# A nanobody against the ATP-dependent Clp protease adaptor protein

The target, the ATP-dependent Clp protease adaptor protein from Planctomycetota: MPSIGVSVTPELETDTETRLAPLFHVVLVDDQEHTYEYVVEMVSKVFRKSSEVSFRHAVEVDGTGRTILQTCALEVAELKRDQVKSYGGDWRLGSVTSMHAELERAE

The starting nanobody, numbered sequentially along its chain: QVQLQESGGGLVQAGGSLRLSCAASGSISRFYFITWYRQAPGKQREWVATMLGDGMKFYASSVEGRFTLSRDNAKNTVYLQMNSLKPEDTAVYYCNLRRRSDEYWGQGTQVTVSS

In silico complex, binder last:
């Protein structure tokens, strides 16, 4: 009966470093198609923020053109961006489109 | 154009109450939000309270529980009920009406709270 010699060479672990996944900012971008009431409602519901915190975001985006709503891992940031982009229009202004959100790599 | 006139200011003892009014010269779209600011001499203007068109209300922590916003749409008027007034509430109070880049200010009404 033939004998089978088994030799196991350990694989070199050439990528043993664990790298922290980068974080992303979910950035709300200002427009003229949505009211303060819309922003407070949407931010409160999508990001589970208080009305007061959501109001401060509305003031910031109106004054600076942008506000960072959340900083998180890419997969969560993409979900949140998509939730903003699918929230719907603002009937108060006849808007039929959602607001824009963008992702920005955090450091 | 909308003109805003504040009224109801005056001299009051600490612990007292005043009701400020902000009357608009024309119909206010329900999509405008109304903010009260105040400014004491030599200080920066301070946010006091905001009412959104849907009736949602926000207050600065220094006044929460003491000041109350309300509105009367038939009169195109917003009110700031100020209770339990303190000397640090002494300021000129301004009404501000805003929508996006569209903004109107009143001339202000003086509130003086004595010890």
């Amino acid at each position: 009966m033939p004998s089978i010699g088994v030799s196991v060479t350990p694989e070199l672990e050439t990528d043993t470093e664990t790298r922290l996944a980068p974080l992303f900012h979910v950035v709300l971008v200002d427009d003229q198609e949505h009211t303060y009431e819309y922003v407070v409602e949407m931010v409160s519901k999508v990001f589970r923020k208080s009305s007061e915190v959501s109001f401060r975001h509305a003031v910031e985006v109106d004054g600076t053109g942008r506000t960072i709503l959340q900083t998180c891992a890419l997969e969560v940031a993409e979900l949140k961006r998509d939730q903003v982009k699918s929230y719907g229009g603002d009937w108060r202004l006849g808007s039929v489109t959602s607001m824009h959100a963008e992702l920005e790599r955090a450091e | 154009q909308v003109q805003l006139q504040e009224s109801g200011g005056g001299l009051v003892q600490a612990g007292g109450s005043l009701r400020l009014s902000c009357a608009a010269s024309g119909s206010i779209s329900r999509f405008y939000f109304i903010t009260w600011y105040r400014q004491a001499p030599g200080k920066q203007r301070e946010w006091v309270a905001t009412m959104l068109g849907d009736g949602m209300k926000f207050y600065a922590s220094s006044v929460e529980g003491r000041f109350t916003l309300s509105r009367d749409n038939a009169k195109n008027t917003v009110y700031l009920q100020m209770n339990s007034l303190k000397p640090e509430d002494t300021a000129v109070y301004y009404c501000n009406l805003r929508r996006r880049s569209d903004e109107y200010w009143g001339q202000g009404t003086q509130v003086t709270v004595s010890s």

Every structure and binding outcome described here is a computational prediction, and none has been measured.

## CDR1 and CDR2

Trial 1 is T50V, in CDR2. Benchmarked against the template, meaning our best design so far, this variant ranks lower for predicted binding. Binder T50 lies against target F55, and with valine the model finds no reliable way to dock. The two side chains are nearly the same shape, so the threonine hydroxyl may matter.

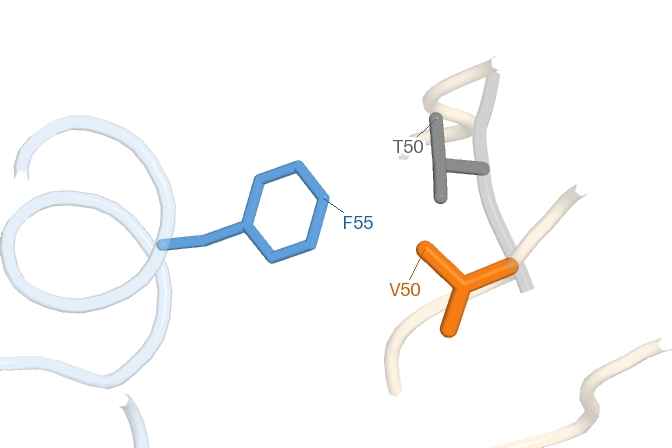
T50V beside target F55, with the old side chain gray, the new one orange and target residues blue. Only one of the repeated predictions is pictured each time, with dashes for its possible hydrogen bonds; some don't hold up in repeat predictions, and the text doesn't count them.

In trial 2, the binder with R30S in CDR1 is predicted to underperform the template. The arginine rests against target W91, and with serine the placement of the binder becomes uncertain. Losing that contact is a possible cause, but one substitution cannot establish it.

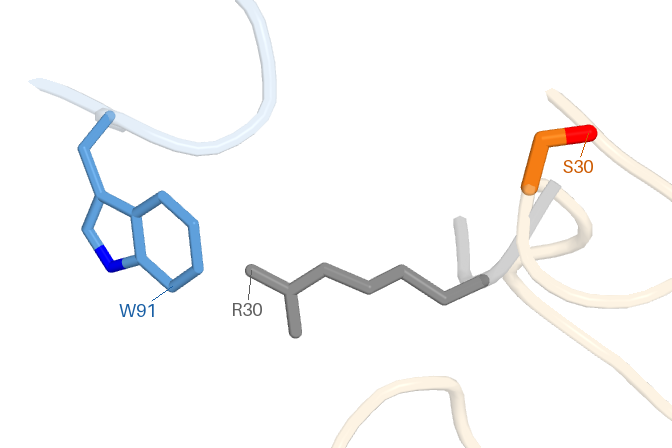
R30S near target W91, with the variant laid onto the earlier design's pose.

Trial 3 makes L52V in CDR2, and predicted binding is impaired. Binder L52 touches both E37 and F55 on the target's helices. Valine is one carbon shorter and may not span that distance, which would explain why no convincing complex emerges.

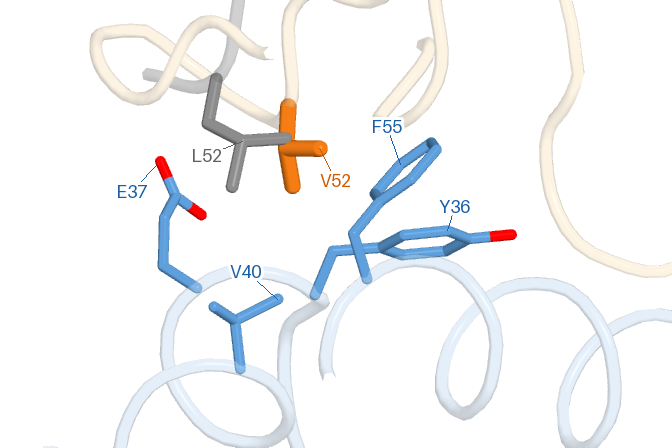
L52V with target Y36, E37, V40 and F55.

Trial 4 is F33I in CDR1, and the prediction places it above the template. Isoleucine meets target Y36 just as phenylalanine did, while binder R30 loses its contact with target W91. These contacts do not explain the gain. We carry I33 forward.

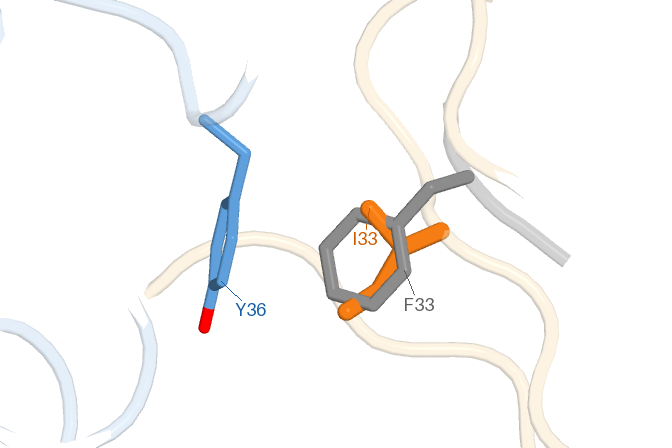
F33I beside target Y36.

Trial 5 brings G53L, in CDR2, which ranks far below the template for predicted binding. The backbone of binder G53 hydrogen-bonds to target E37, and the leucine variant has no dependable pose. Glycine allows tight turns and close approaches, and a bulky side chain may prevent either.

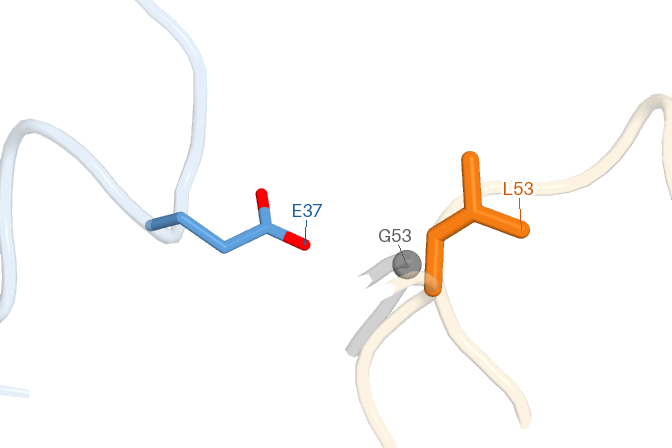
G53L beside target E37.

## Position 100 in CDR3, with positions 50 and 30

In trial 6, the binder with R100A is predicted to fall far short of the template. Binder R100 forms salt bridges with target D30 and D62, and a hydrogen bond to the backbone of target D31. Alanine offers this acidic patch neither charge nor a side-chain donor, a likely reason the docking becomes uncertain.

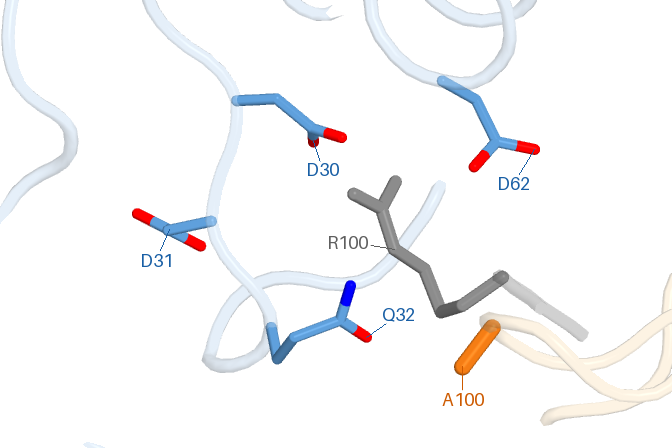
R100A with target D30, D31, Q32 and D62, the variant laid onto the earlier design's pose.

Trial 7 tries T50I, and predicted binding is severely impaired. The threonine's contact with target F55 again gives way to an unresolved pose. Both valine and isoleucine remove the hydroxyl, and isoleucine adds bulk, so this spot seems to prefer something small and polar despite its aromatic neighbor.

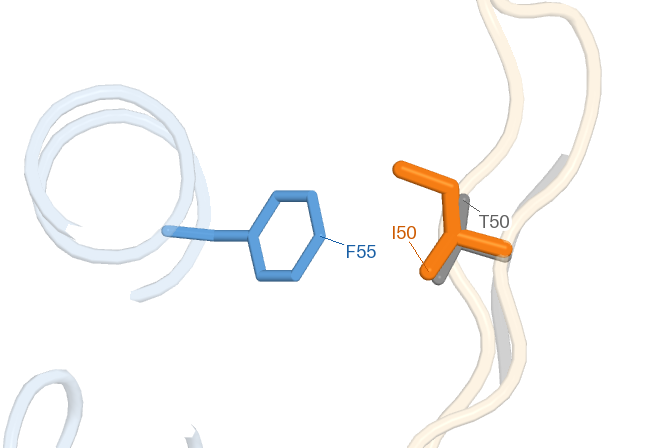
T50I beside target F55.

Trial 8 is R100S, which the prediction places below the template. Serine hydrogen-bonds to target Q32 but gives up the arginine's links to target D30, D31 and D62. The pose shifts, and binder L52 leaves target F55. A neutral hydrogen bond appears to be only a partial substitute for a long, positive side chain.

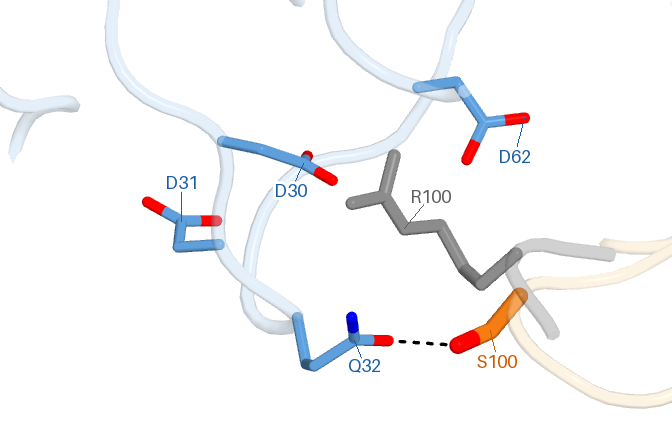
R100S with target D30, D31, Q32 and D62.

Trial 9 makes R30D. Benchmarked against the template, it ranks higher for predicted binding. By now binder R30 only grazes target E37, and the aspartate has no consistent partner, although binder F31 gains a contact with target T35. Since serine here fared worse in an earlier background, simply removing arginine is not an explanation, and the effect may be indirect. R30D joins the template.

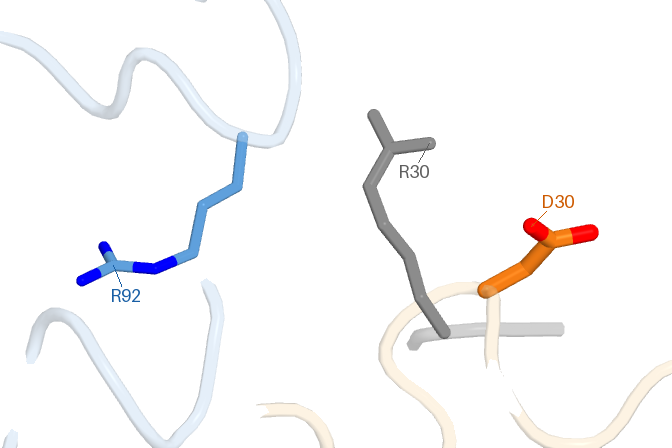
R30D with target R92.

## Around target Y36, E37 and F55

Trial 10 combines L52M, G53R and F58N, all in CDR2, and this binder is predicted to underperform the template by a wide margin. In the template, L52 touches target E37 and F55, G53 bonds to target E37, and F58 covers target S51, E52 and F55. The variant cannot be placed reliably. Replacing the glycine is suspect after trial 5, but we cannot separate it from the other two mutations.

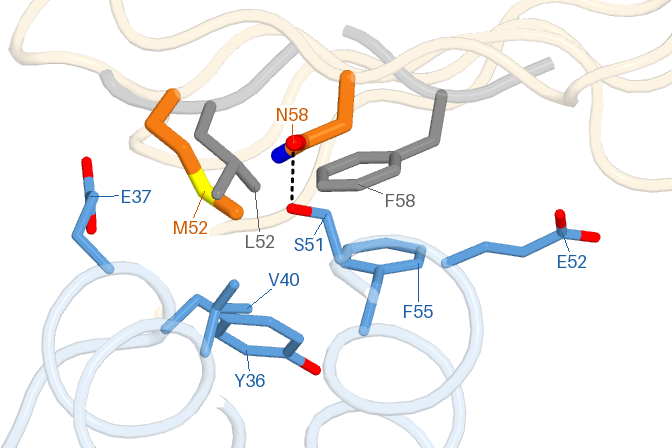
L52M and F58N with target Y36, E37, V40, S51, E52 and F55.

Trial 11 is the reversion I33F, and predicted binding is greatly impaired. Binder I33 sits against target Y36, and restoring the ring leaves no trustworthy pose. This agrees with trial 4: in these surroundings, the smaller side chain seems to fit more easily.

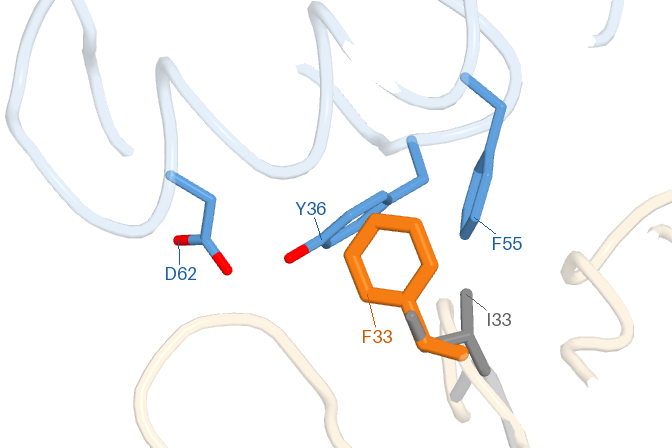
I33F with target Y36, F55 and D62, the variant laid onto the earlier design's pose.

Trial 12 combines L52F, F58I and R100K, and the prediction places it above the template. Binder F52 keeps target E37 and F55 and also reaches V40. Binder I58 holds target S51 and F55 but releases E52, which framework residue W47 picks up. K100 retains the salt bridge to target D30, the backbone bond to D31 and a contact with Y36. It loses a backbone bond to target H34 and now merely touches D62.

Elsewhere, binder I33 gains target F55, binder D54 lets go of target E37, and binder R98 trades its salt bridge to target D62 for contact with Y36. Fuller nonpolar coverage of the helices may be the benefit, though no single mutation can take the credit. All three go forward.

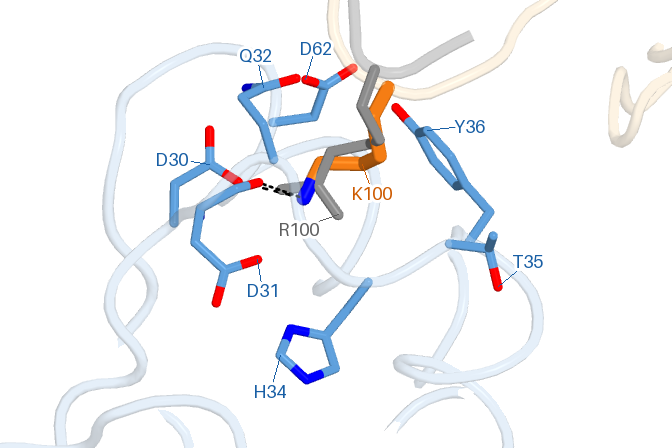
R100K with target D30, D31, Q32, H34, T35, Y36 and D62.

Trial 13 makes F52I, R99Y and S101G, and ranks far below the template for predicted binding. Binder I52 touches target Y36, E37 and F55 but loses V40. In CDR3, R99 brushed target Y36 and D62, and S101 hydrogen-bonded to target Q32 and, through its backbone, to D62. Neither replacement holds a contact. The pose shifts, and binder M56 gains target E37 and V40, but K100 loses target D30 and D31, and R98 loses target Y36. Loosening CDR3's grip plausibly contributes.

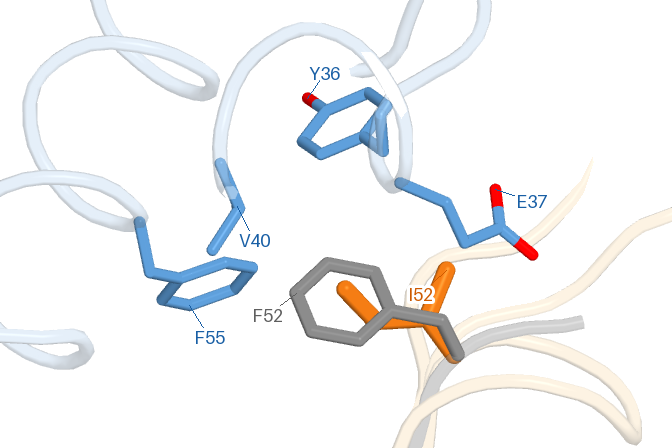
F52I with target Y36, E37, V40 and F55, the old binder laid onto the new pose.

In trial 14, the binder with F31I, Y59K and S101E is predicted to underperform the template. Binder F31 leaned on target R92 and L93, Y59 skimmed target E52, and S101 bonded to target Q32 and D62. None of the new residues finds a lasting partner. Binder D54 gains a salt bridge to target R92, and both D54 and M56 meet target E37, apparently without making up the loss. A glutamate near target D62 may also be repelled.

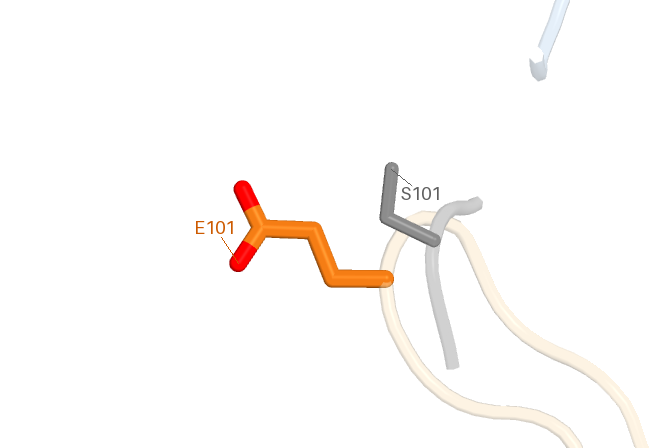
S101E, with the old binder laid onto the new pose and no target residue close enough to be drawn.

Trial 15 pairs F52W with I58H, and predicted binding is sharply impaired. Binder F52 and I58 both contact target F55, with F52 extending to target E37 and V40 and I58 to target S51. The variant has no settled pose. Tryptophan may be too large, histidine too polar, or both.

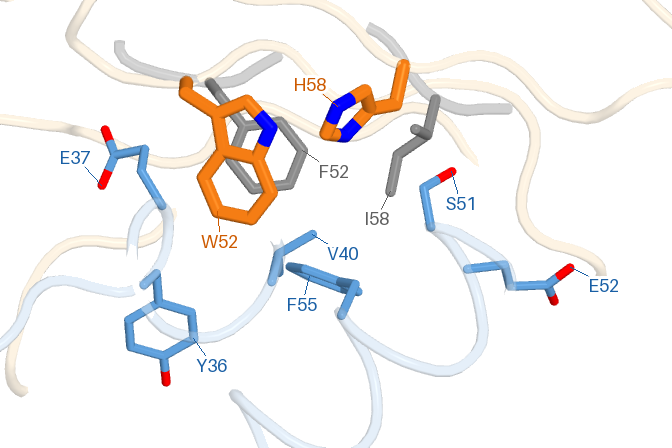
F52W and I58H with target Y36, E37, V40, S51, E52 and F55.

Trial 16 combines I33E, T50I and F52R, and the prediction puts it far below the template. All three original residues touch target F55, with I33 also meeting target Y36 and F52 meeting target E37 and V40. No credible complex remains. Two charges on a largely nonpolar surface are probably costly, and T50I has already fared badly alone.

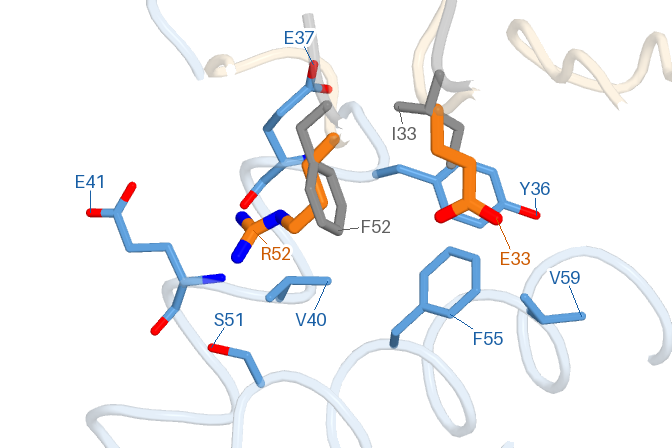
F52R and I33E with target Y36, E37, V40, E41, S51, F55 and V59, the variant laid onto the earlier design's pose.

## Positions 101, 33 and 54

Trial 17 takes S101G alone, and it ranks about level with the template for predicted binding. Glycine loses the hydrogen bond to target Q32 but keeps the backbone bond to target D62, while binder K100 gains a bond to the backbone of target H34. The serine side chain seems dispensable, so the drop in trial 13 probably involves the other mutations. The template keeps S101.

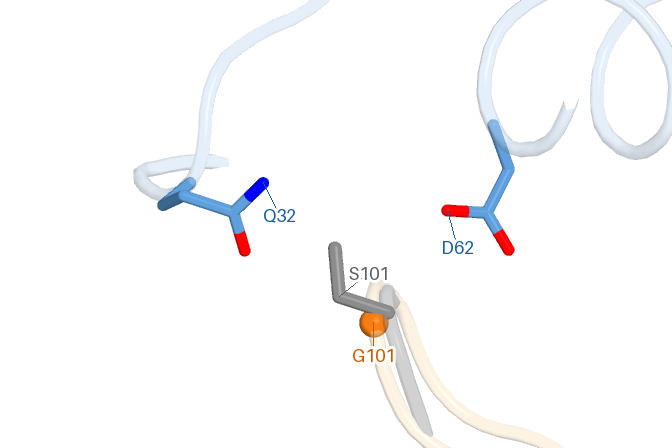
S101G with target Q32 and D62.

In trial 18, the binder with I33F and D54S is predicted to outbind the template. Binder F33 keeps target Y36 and F55 and adds V59. Binder D54 hardly reached target E37, whereas S54 nestles against it and hydrogen-bonds through both backbone and side chain. Replacing a like charge with a donor suits a glutamate.

The pose shifts, bringing binder Y32 to target Y36, and binder M56 to target E37 and E41. Binder F52 loses target V40, G53 its bond to target E37, and R98 its contact with target Y36. I33F alone fared very badly in trial 11, so the ring's value seems to depend on D54S, the trial 12 mutations, or both. We keep the pair.

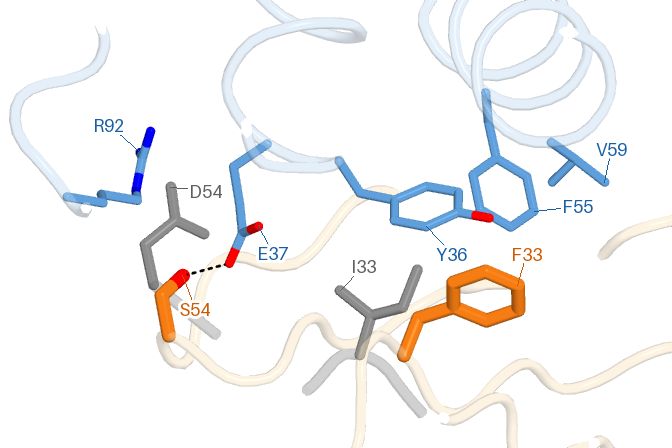
I33F and D54S with target Y36, E37, F55, V59 and R92.

## What the target wants

The best design overall is the one from trial 18: QVQLQESGGGLVQAGGSLRLSCAASGSISDFYFITWYRQAPGKQREWVATMFGSGMKIYASSVEGRFTLSRDNAKNTVYLQMNSLKPEDTAVYYCNLRRKSDEYWGQGTQVTVSS

It differs from the start by R30D, L52F, D54S, F58I and R100K. Its predicted binding is far better, and its interface is modelled with confidence.

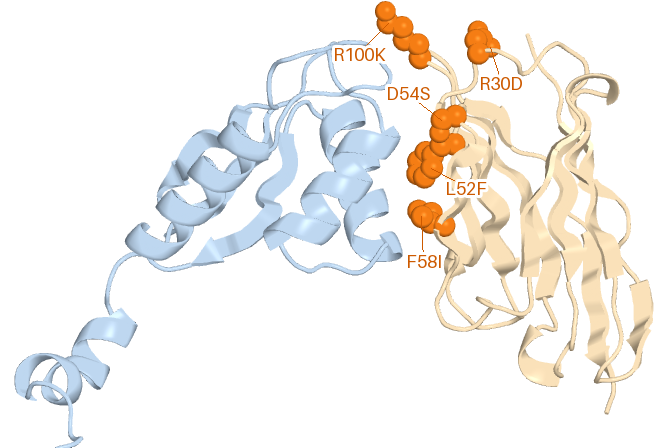
The whole final complex, target pale blue and binder pale orange, with side chains that differ from the start as orange spheres.

The predictions favor a mostly nonpolar cover for target Y36 and F55. Binder Y32, F33 and F52 meet Y36, while F33, W47, T50, F52 and I58 surround F55. Phenylalanine at 52 and isoleucine at 58 work as part of a set, position 33 takes isoleucine or phenylalanine depending on its neighbors, and position 50 prefers threonine.

At target E37, they favor a small hydrogen-bond donor at binder position 54, with glycine kept at 53 and M56 lying across target E37, V40 and E41.

Toward target D30 and D62, they favor positive charge in CDR3. Binder R98 forms a salt bridge with D62 in the final model. Position 100 fares best as arginine or lysine, although K100 is not among the final model's listed contacts. Aspartate at binder position 30 is favored for reasons the contacts leave open.

The predictions argue against valine or isoleucine at binder position 50, valine at 52, bulk at 53 and short neutral residues at 100. More tentatively, since these came only in combinations, they discourage tryptophan at 52 and charged or polar replacements at 33, 52 and 58, around target F55.